# Redesigning a nanobody against the copper chaperone PCu(A)C

The target is the copper chaperone PCu(A)C from Chromatiaceae: MVSSDAAAADAATELDIATPYARAVPAGTPHSAAFMSITNQGTADRALVAATSPVAEAVELHTHQRDAGIMRMRQVERIELPAGTTVALAPGGLHLMLIGLSGALEADTTLPLTLTLDDGSQLELSVPVAAPVTGGSSPSAQ

The starting nanobody, numbered sequentially from its first residue: EVQLVESGGGLVQAGGSLRLSCVASGIEQVPDFMAWYRQPPGNERDWVATILGVKLYYADSVKGRFTVSRDNAKNTLYLQMNSLEPEDTATYYCWDTDRPIWGQGTLVTVSS

Folding the sequences together gives this model.
């Protein structure tokens, strides 16, 4: 018998995570953000419903929404991952907020992060912490 | 191009109040995820407060004395500083975490 019916795969096994990173922030800062591209390689629509990290008190799912012409950052309960698509978690869009960091997020380190999908399956990541960028340097003369 | 400009600093006696402003230019509205930092003379920058949408977070050293608010019509983030102490003396910076960018800073001096 040719088995054509595979057991339904966990959502986590169908996802491809690309370019994950967390933002390094100045010392003593208890908040940061994490970003990534998530490709759903499966045939079923999925969703990211939770995230956790042992170095944060909470990780929240956020989006920017236009509401009456104003862009607002808003916590959401889920991030939809339609079958066969790539969803970007990027600055100015969907993202993960790290709340209550227990220690510094230093450049060139990694951040453990666990994603929970709508079927309860989990995907564990070791997320690089990006080097700090001093964009918008003070125009004051030195 | 996006720029942040802090203002409202100055010399104030201990127990006094100041209101700092951070005006965002080159963008239609002040970002939802912003923070205030301060750099005391001869020291590194320390986190003071964060606004994240409607949520506000404060360093323990300023809780109950400092308040962050936002005026989207003016593209401005505020830091209301009350019950100022000499230890609050620093250059205060606003920070847009999304780009990221710093403002130029505004000096606050609290005399004893």
């Amino acid at each position: 018998m040719v088995s054509s019916d595979a057991a339904a795969a966990d959502a986590a096994t169908e996802l491809d995570i690309a370019t994950p990173y967390a933002r390094a922030v100045p010392a003593g800062t208890p908040h940061s953000a994490a970003f990534m591209s998530i490709t759903n390689q499966g045939t079923a629509d999925r969703a990211l419903v939770a995230a956790t990290s042992p170095v944060a008190e909470a990780v929240e799912l956020h989006t920017h929404q236009r509401d009456a012409g104003i862009m607002r950052m808003r916590q959401v309960e889920r991030i939809e991952l339609p079958a066969g698509t790539t969803v970007a978690l990027a600055p100015g869009g969907l993202h993960l907020m790290l709340i209550g960091l227990s220690g510094a997020l230093e450049a060139d380190t990694t951040l453990p992060l666990t994603l929970t999908l709508d079927d309860g399956s989990q995907l564990e990541l070791s997320v690089p912490v990006a080097a700090p960028v001093t964009g918008g340097s003070s125009p004051s003369a030195q | 191009e996006v720029q942040l400009v802090e203002s409202g600093g100055g010399l104030v006696q201990a127990g006094g109040s100041l209101r700092l402003s951070c005006v965002a230019s080159g963008i239609e509205q002040v970002p939802d995820f912003m923070a205030w930092y301060r750099q005391p003379p001869g020291n590194e920058r320390d986190w003071v407060a964060t606004i994240l949408g409607v949520k506000l977070y404060y360093a323990d050293s300023v809780k109950g004395r400092f308040t962050v608010s936002r005026d989207n019509a003016k593209n401005t983030l505020y830091l209301q500083m009350n019950s100022l102490e000499p230890e609050d003396t620093a250059t205060y910076y606003c920070w847009d975490t999304d780009r990221p960018i710093w403002g130029q800073g505004t000096l606050v001096t609290v005399s004893s």

Everything reported below is computed: the structures are modelled, and each outcome is judged from the modelled interface, not from a laboratory measurement.

## E28T

What happens when E28, an acidic residue in CDR1, becomes the smaller, uncharged T28? The substitution is expected to leave affinity about unchanged, so the starting design stays the best so far. Neither side chain holds a steady contact with the target. Nearby, the binder's Q29 loses its contact with the target's M71, but that shift is not expected to matter much. The likely reason for the flat result is that position 28 carries little of the interface here.

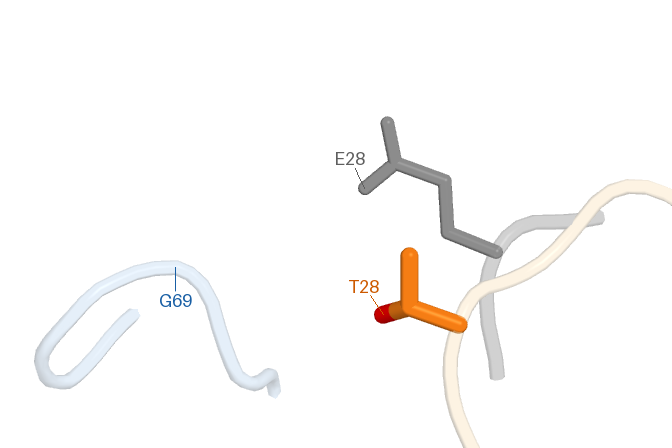
Close-up of E28T, with the old side chain in gray, the new one in orange and the target's G69 in blue. Dashes in these pictures mark polar contacts in a single prediction; the text counts only contacts that most of the models share.

## T97L

T97 sits in CDR3, where its backbone hydrogen-bonds to the target's R23. What does a larger, nonpolar leucine do there? T97L is expected to enhance affinity, and it is carried forward. The backbone hydrogen bond to R23 survives, as it can with either side chain. What is new is a contact between the binder's W95 and P26, in a target loop. The gain probably reflects the extra nonpolar surface that leucine brings to this part of CDR3.

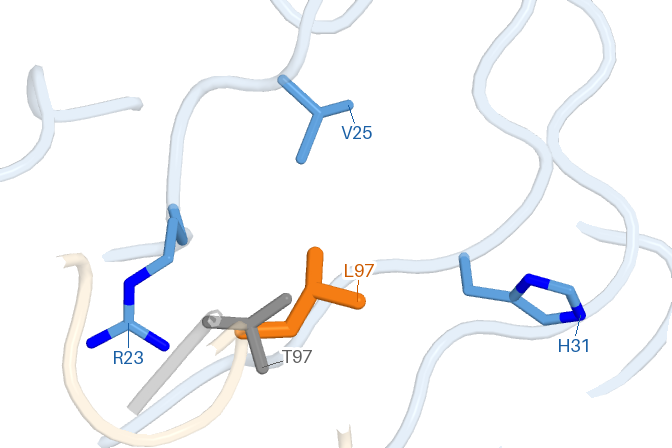
Close-up of T97L with target residues R23, V25 and H31.

## K55R

In CDR2, K55 only grazes the target's E60 and Q75. Does it matter if one positively charged side chain replaces another? K55R is expected to enhance affinity, and the new design becomes the best so far. R55 forms a salt bridge with E60, where K55 had made only loose contact in the previous best design. Both residues carry the same charge, so the likely advantage is that arginine's longer side chain engages the acidic E60 more firmly.

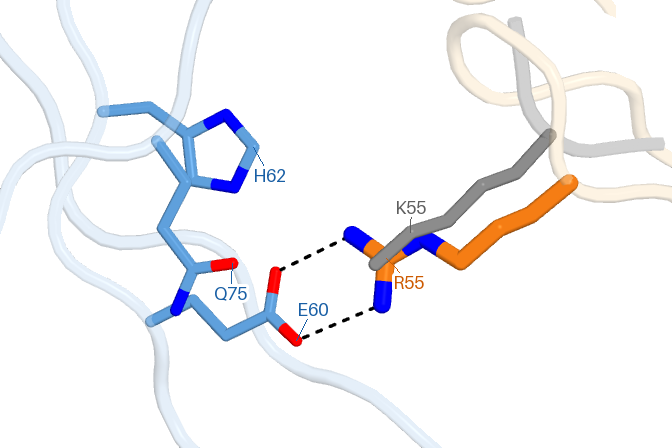
Close-up of K55R with target residues E60, H62 and Q75.

## R55N

And if the same position gives up its charge, with asparagine in place of R55? This substitution is expected to reduce affinity, so R55 stays. The salt bridge with E60 disappears, and N55 finds no steady contact to replace it. The binder's R70 also no longer sits close to the like-charged R72 of the target, but that apparent relief does not rescue the design. Asparagine is polar but neutral and shorter, which probably explains why it cannot stand in for arginine beside E60.

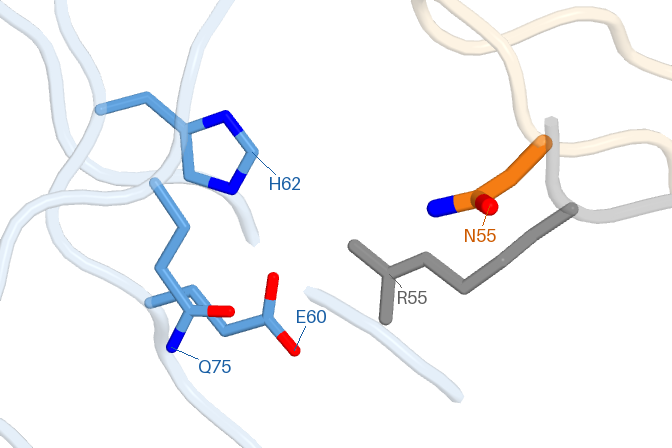
Close-up of R55N with target residues E60, H62 and Q75.

## D98M and P100D

Two CDR3 residues change together here: D98, which hydrogen-bonds to the target's H64, becomes methionine, and P100, which lies against R23 and P132, becomes aspartate. How does the pair fare? Together they are expected to enhance affinity, and both are kept. M98 reaches F35, P91 and H95, and its backbone hydrogen-bonds to R23. D100 keeps the contacts with R23 and P132, while W95 also comes to touch R23. A nonpolar side chain near F35 and an acidic one near R23 both look chemically suitable, but this design cannot say how much either contributes.

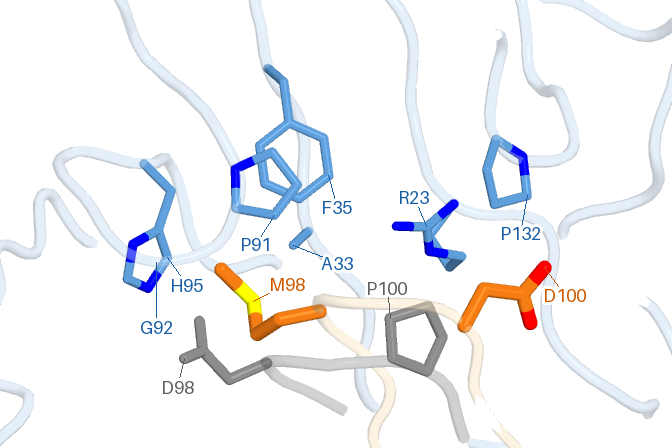
Close-up of D98M and P100D with target residues R23, A33, F35, P91, G92, H95 and P132.

## D100G

Is the side chain of D100 needed at all, or will glycine do? D100G is expected to leave affinity about unchanged, and the best design so far keeps D100. The contacts of D100 with R23 and P132 go, as do those of W95 and L97 with R23 and of L97 with S32. In exchange, G100 forms a backbone-to-backbone hydrogen bond with V133, and F33, L52 and M98 gain contacts with S32, H31 and H64 respectively. These gains and losses plausibly offset each other, so the aspartate is not clearly essential.

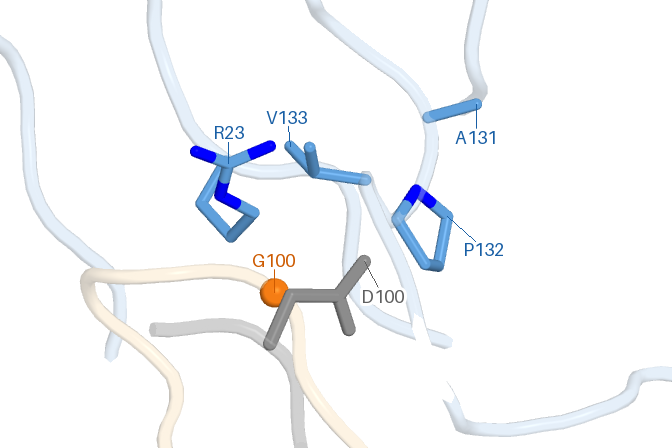
Close-up of D100G with target residues R23, A131, P132 and V133.

## R55P

What if R55 in CDR2, paired with the target's E60, gives way to proline? R55P is expected to reduce affinity, and it is not carried forward. Proline makes no steady contact, and the salt bridge is gone. As with asparagine, the likely cause is the missing positive charge opposite E60.

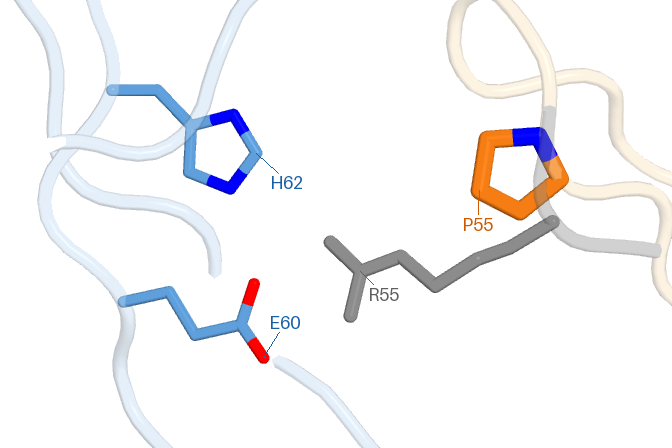
Close-up of R55P with target residues E60 and H62.

## T50Y and R55Y

Can aromatic side chains serve at two CDR2 positions, with T50 and R55 both becoming tyrosine? The pair is expected to reduce affinity greatly, so the best design so far is unchanged. T50 had touched and hydrogen-bonded to H31, and R55 had bridged to E60. Now Y50 lies against P26 and Y55 against P30, with the whole binder settled differently on the target. Losing the charge pair with E60 probably contributes, but the two substitutions cannot be separated, and the altered pose makes a residue-by-residue account unsafe.

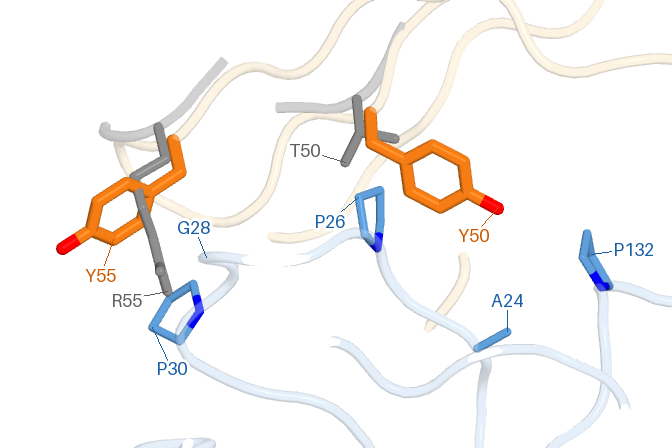
Close-up of T50Y and R55Y, the old binder laid onto the new pose, with target residues A24, P26, G28, P30 and P132.

## R99V

R99, in CDR3, has only a glancing contact with the target's R23. Does a smaller, uncharged valine change much? R99V is expected to leave affinity about unchanged, and R99 remains. V99 makes similarly slight contact with R23 and P91, while the neighboring M98 loses its contact with P91. The side chain at 99 probably matters little because it is barely engaged in either design.

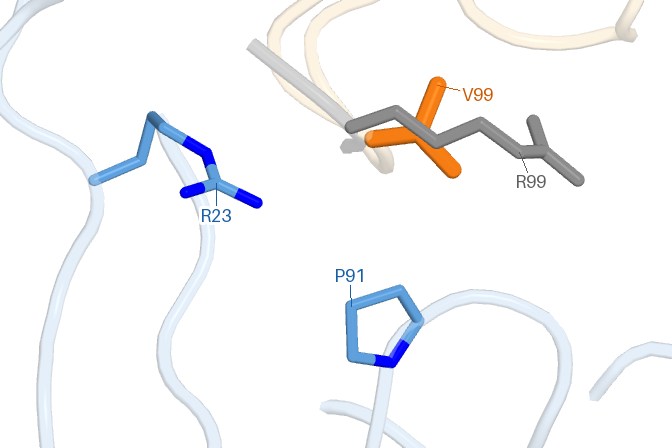
Close-up of R99V with target residues R23 and P91.

## R55G and D100V

What follows when R55 becomes glycine and D100 becomes valine in the same design? The combination is expected to reduce affinity greatly, and neither substitution is kept. G55 has no steady contact, so the salt bridge with E60 is lost. V100 still touches R23 and P132, but W95 no longer reaches R23, nor M98 P91. The loss of charge at 55 fits the declines seen with asparagine and proline, though the share due to valine at 100 remains unknown.

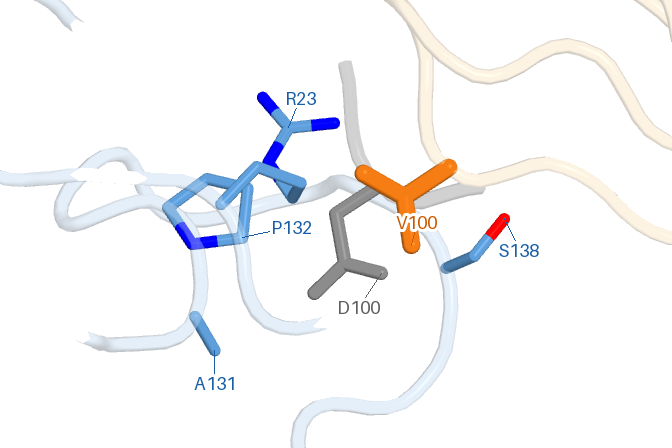
Close-up of D100V with target residues R23, A131, P132 and S138.

## D32E and Y57T

In CDR1, D32 lies against the target's R72 and M73 and hydrogen-bonds to the backbone of M73; in CDR2, Y57 rests on H31. How does the design respond to glutamate at 32 and threonine at 57? Affinity is expected to stay about the same, and the earlier residues remain. E32 keeps its place beside R72 and M73 and forms a salt bridge with R72. T57 shifts to P30, W47 gains contact with G28, and T50 loses its contacts with H31. Retaining a negative charge near R72 may help to balance those losses.

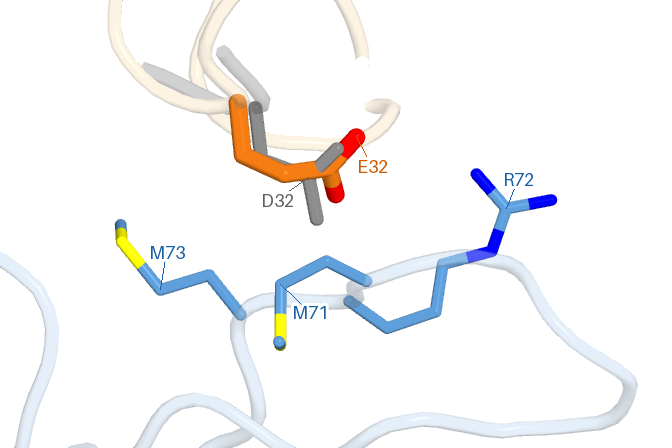
Close-up of D32E with target residues M71, R72 and M73.

## Q29I and V30A

Do two neighboring CDR1 residues tolerate a change, with Q29 becoming isoleucine and V30 alanine? The pair is expected to leave affinity about unchanged, so it is not carried forward. Q29 had touched I70 and M71 and hydrogen-bonded to the backbone of M71; I29 keeps only light contact with I70. Position 30 has no steady contact before or after. The hydrogen bond from Q29 therefore seems to add little, or its loss is offset by something the contacts do not show.

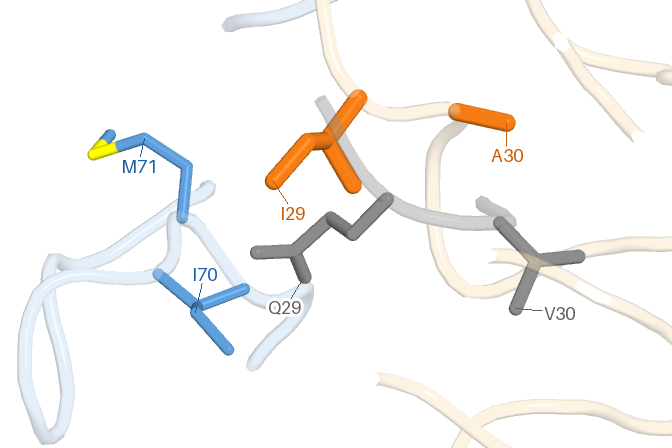
Close-up of Q29I and V30A with target residues I70 and M71.

## D32Y and Y57L

What if D32 becomes a bulky aromatic tyrosine while Y57 becomes leucine? This pair is expected to reduce affinity greatly, and the best design so far stands. Y32 still touches M73 but loses R72 and the hydrogen bond to the backbone of M73. L57 keeps the contact with H31, while T50 loses its own. That T50 loss also occurred with D32E and Y57T, at little expected cost, so it is unlikely to be the whole story. Removing the negative charge beside R72 is a more plausible factor, though Y57L is not tested alone.

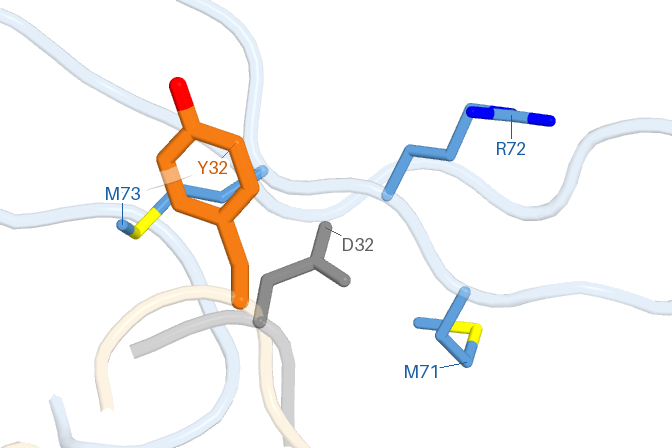
Close-up of D32Y with target residues M71, R72 and M73.

## G53L and M98L

G53, in CDR2, has no steady contact, while M98 in CDR3 sits against F35, P91 and H95. What does leucine do at both positions? The two substitutions together are expected to enhance affinity, and both are carried forward. L53 now reaches M73. L98 keeps F35, H95 and the backbone hydrogen bond to R23, but gives up P91. Some polar contacts made by Q29, D32 and T50 also drop out. The added nonpolar contact with M73 may outweigh them, but the credit cannot be divided between the two leucines.

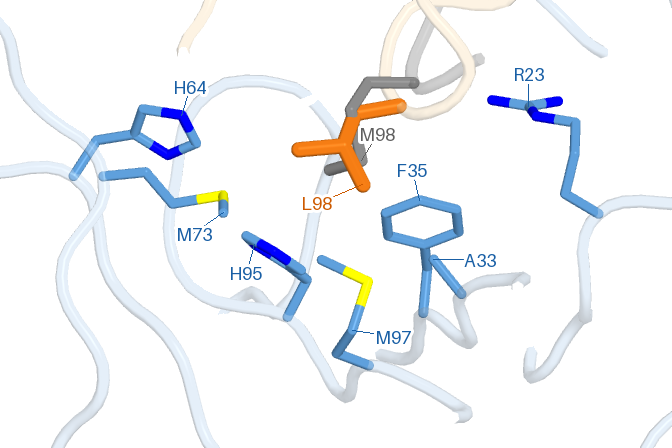
Close-up of M98L with target residues R23, A33, F35, H64, M73, H95 and M97.

## L52S

L52, in CDR2, lies against the target's M97. Can a small polar serine take its place? L52S is expected to reduce affinity greatly, so L52 stays. S52 has only slight contact with M73, and elsewhere W95 loses P26 and L97 loses R23. Serine is probably too small and too polar to replace leucine beside the nonpolar M97.

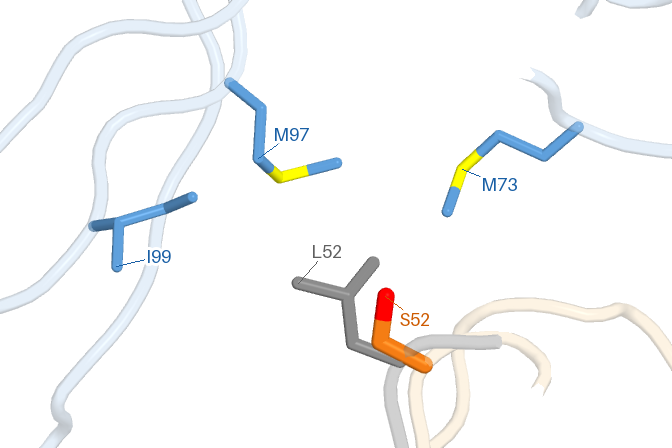
Close-up of L52S with target residues M73, M97 and I99.

## L52I and L98W

Would a differently shaped nonpolar residue at 52, isoleucine, work alongside a much larger tryptophan at 98? The pair is expected to reduce affinity greatly, and it is not kept. I52 touches both H31 and M97, and W98 touches F35, H64, M73, P91 and H95 while keeping the backbone hydrogen bond to R23. R45, Y93 and W102 even gain contact with P139. Against all this, D100 loses its salt bridge with R23. That loss may matter, but the contacts do not fully explain so large a decline.

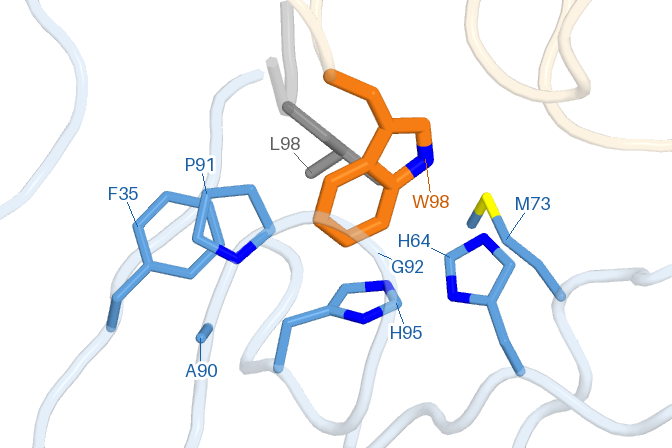
Close-up of L98W with target residues F35, H64, M73, A90, P91, G92 and H95.

## The best design overall

Which design finishes ahead? It is the one with L53, R55, L97, L98 and D100, expected to have far greater affinity than the starting nanobody: EVQLVESGGGLVQAGGSLRLSCVASGIEQVPDFMAWYRQPPGNERDWVATILLVRLYYADSVKGRFTVSRDNAKNTLYLQMNSLEPEDTATYYCWDLLRDIWGQGTLVTVSS

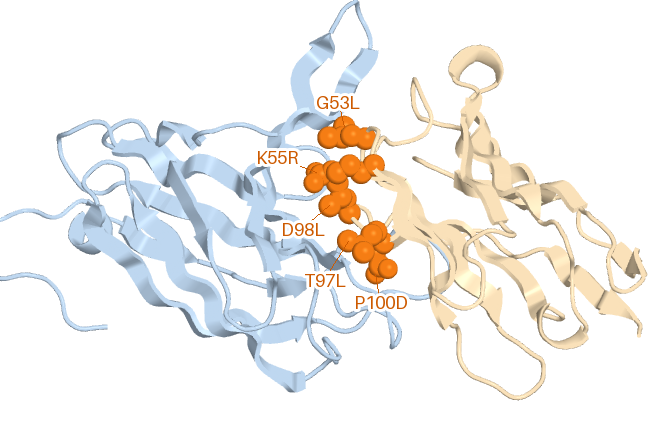
The whole final complex, with the target in pale blue, the binder in pale orange and the side chains that differ from the start as orange spheres.

## What does this target want from a binder?

The predictions favor arginine at binder position 55, facing the target's E60. Lysine is weaker there, and asparagine and proline each lower the expected affinity on their own; glycine and tyrosine also appear only in poor designs, though alongside other substitutions.

They also favor nonpolar side chains of moderate size around the target's F35, M73, H95 and M97. Leucine at 52 is strongly preferred to serine. Leucine at 97 helps by itself, while leucines at 53 and 98 help as a pair. More contact is not automatically better: the design with tryptophan at 98 fares badly, although isoleucine at 52 shares the blame.

Near the target's R72, an acidic residue at 32 looks suitable, since aspartate and glutamate both appear in designs that hold up, whereas tyrosine appears in one that does not. Near R23, aspartate at 100 is compatible with the best design, but glycine does about as well.

Positions 28 and 99 look tolerant of the single changes tried, and 29 and 30 of their joint change. What the predictions advise against is removing the positive charge at 55, placing a small polar residue at 52, or assuming that a bulky aromatic will fit wherever it can find contacts.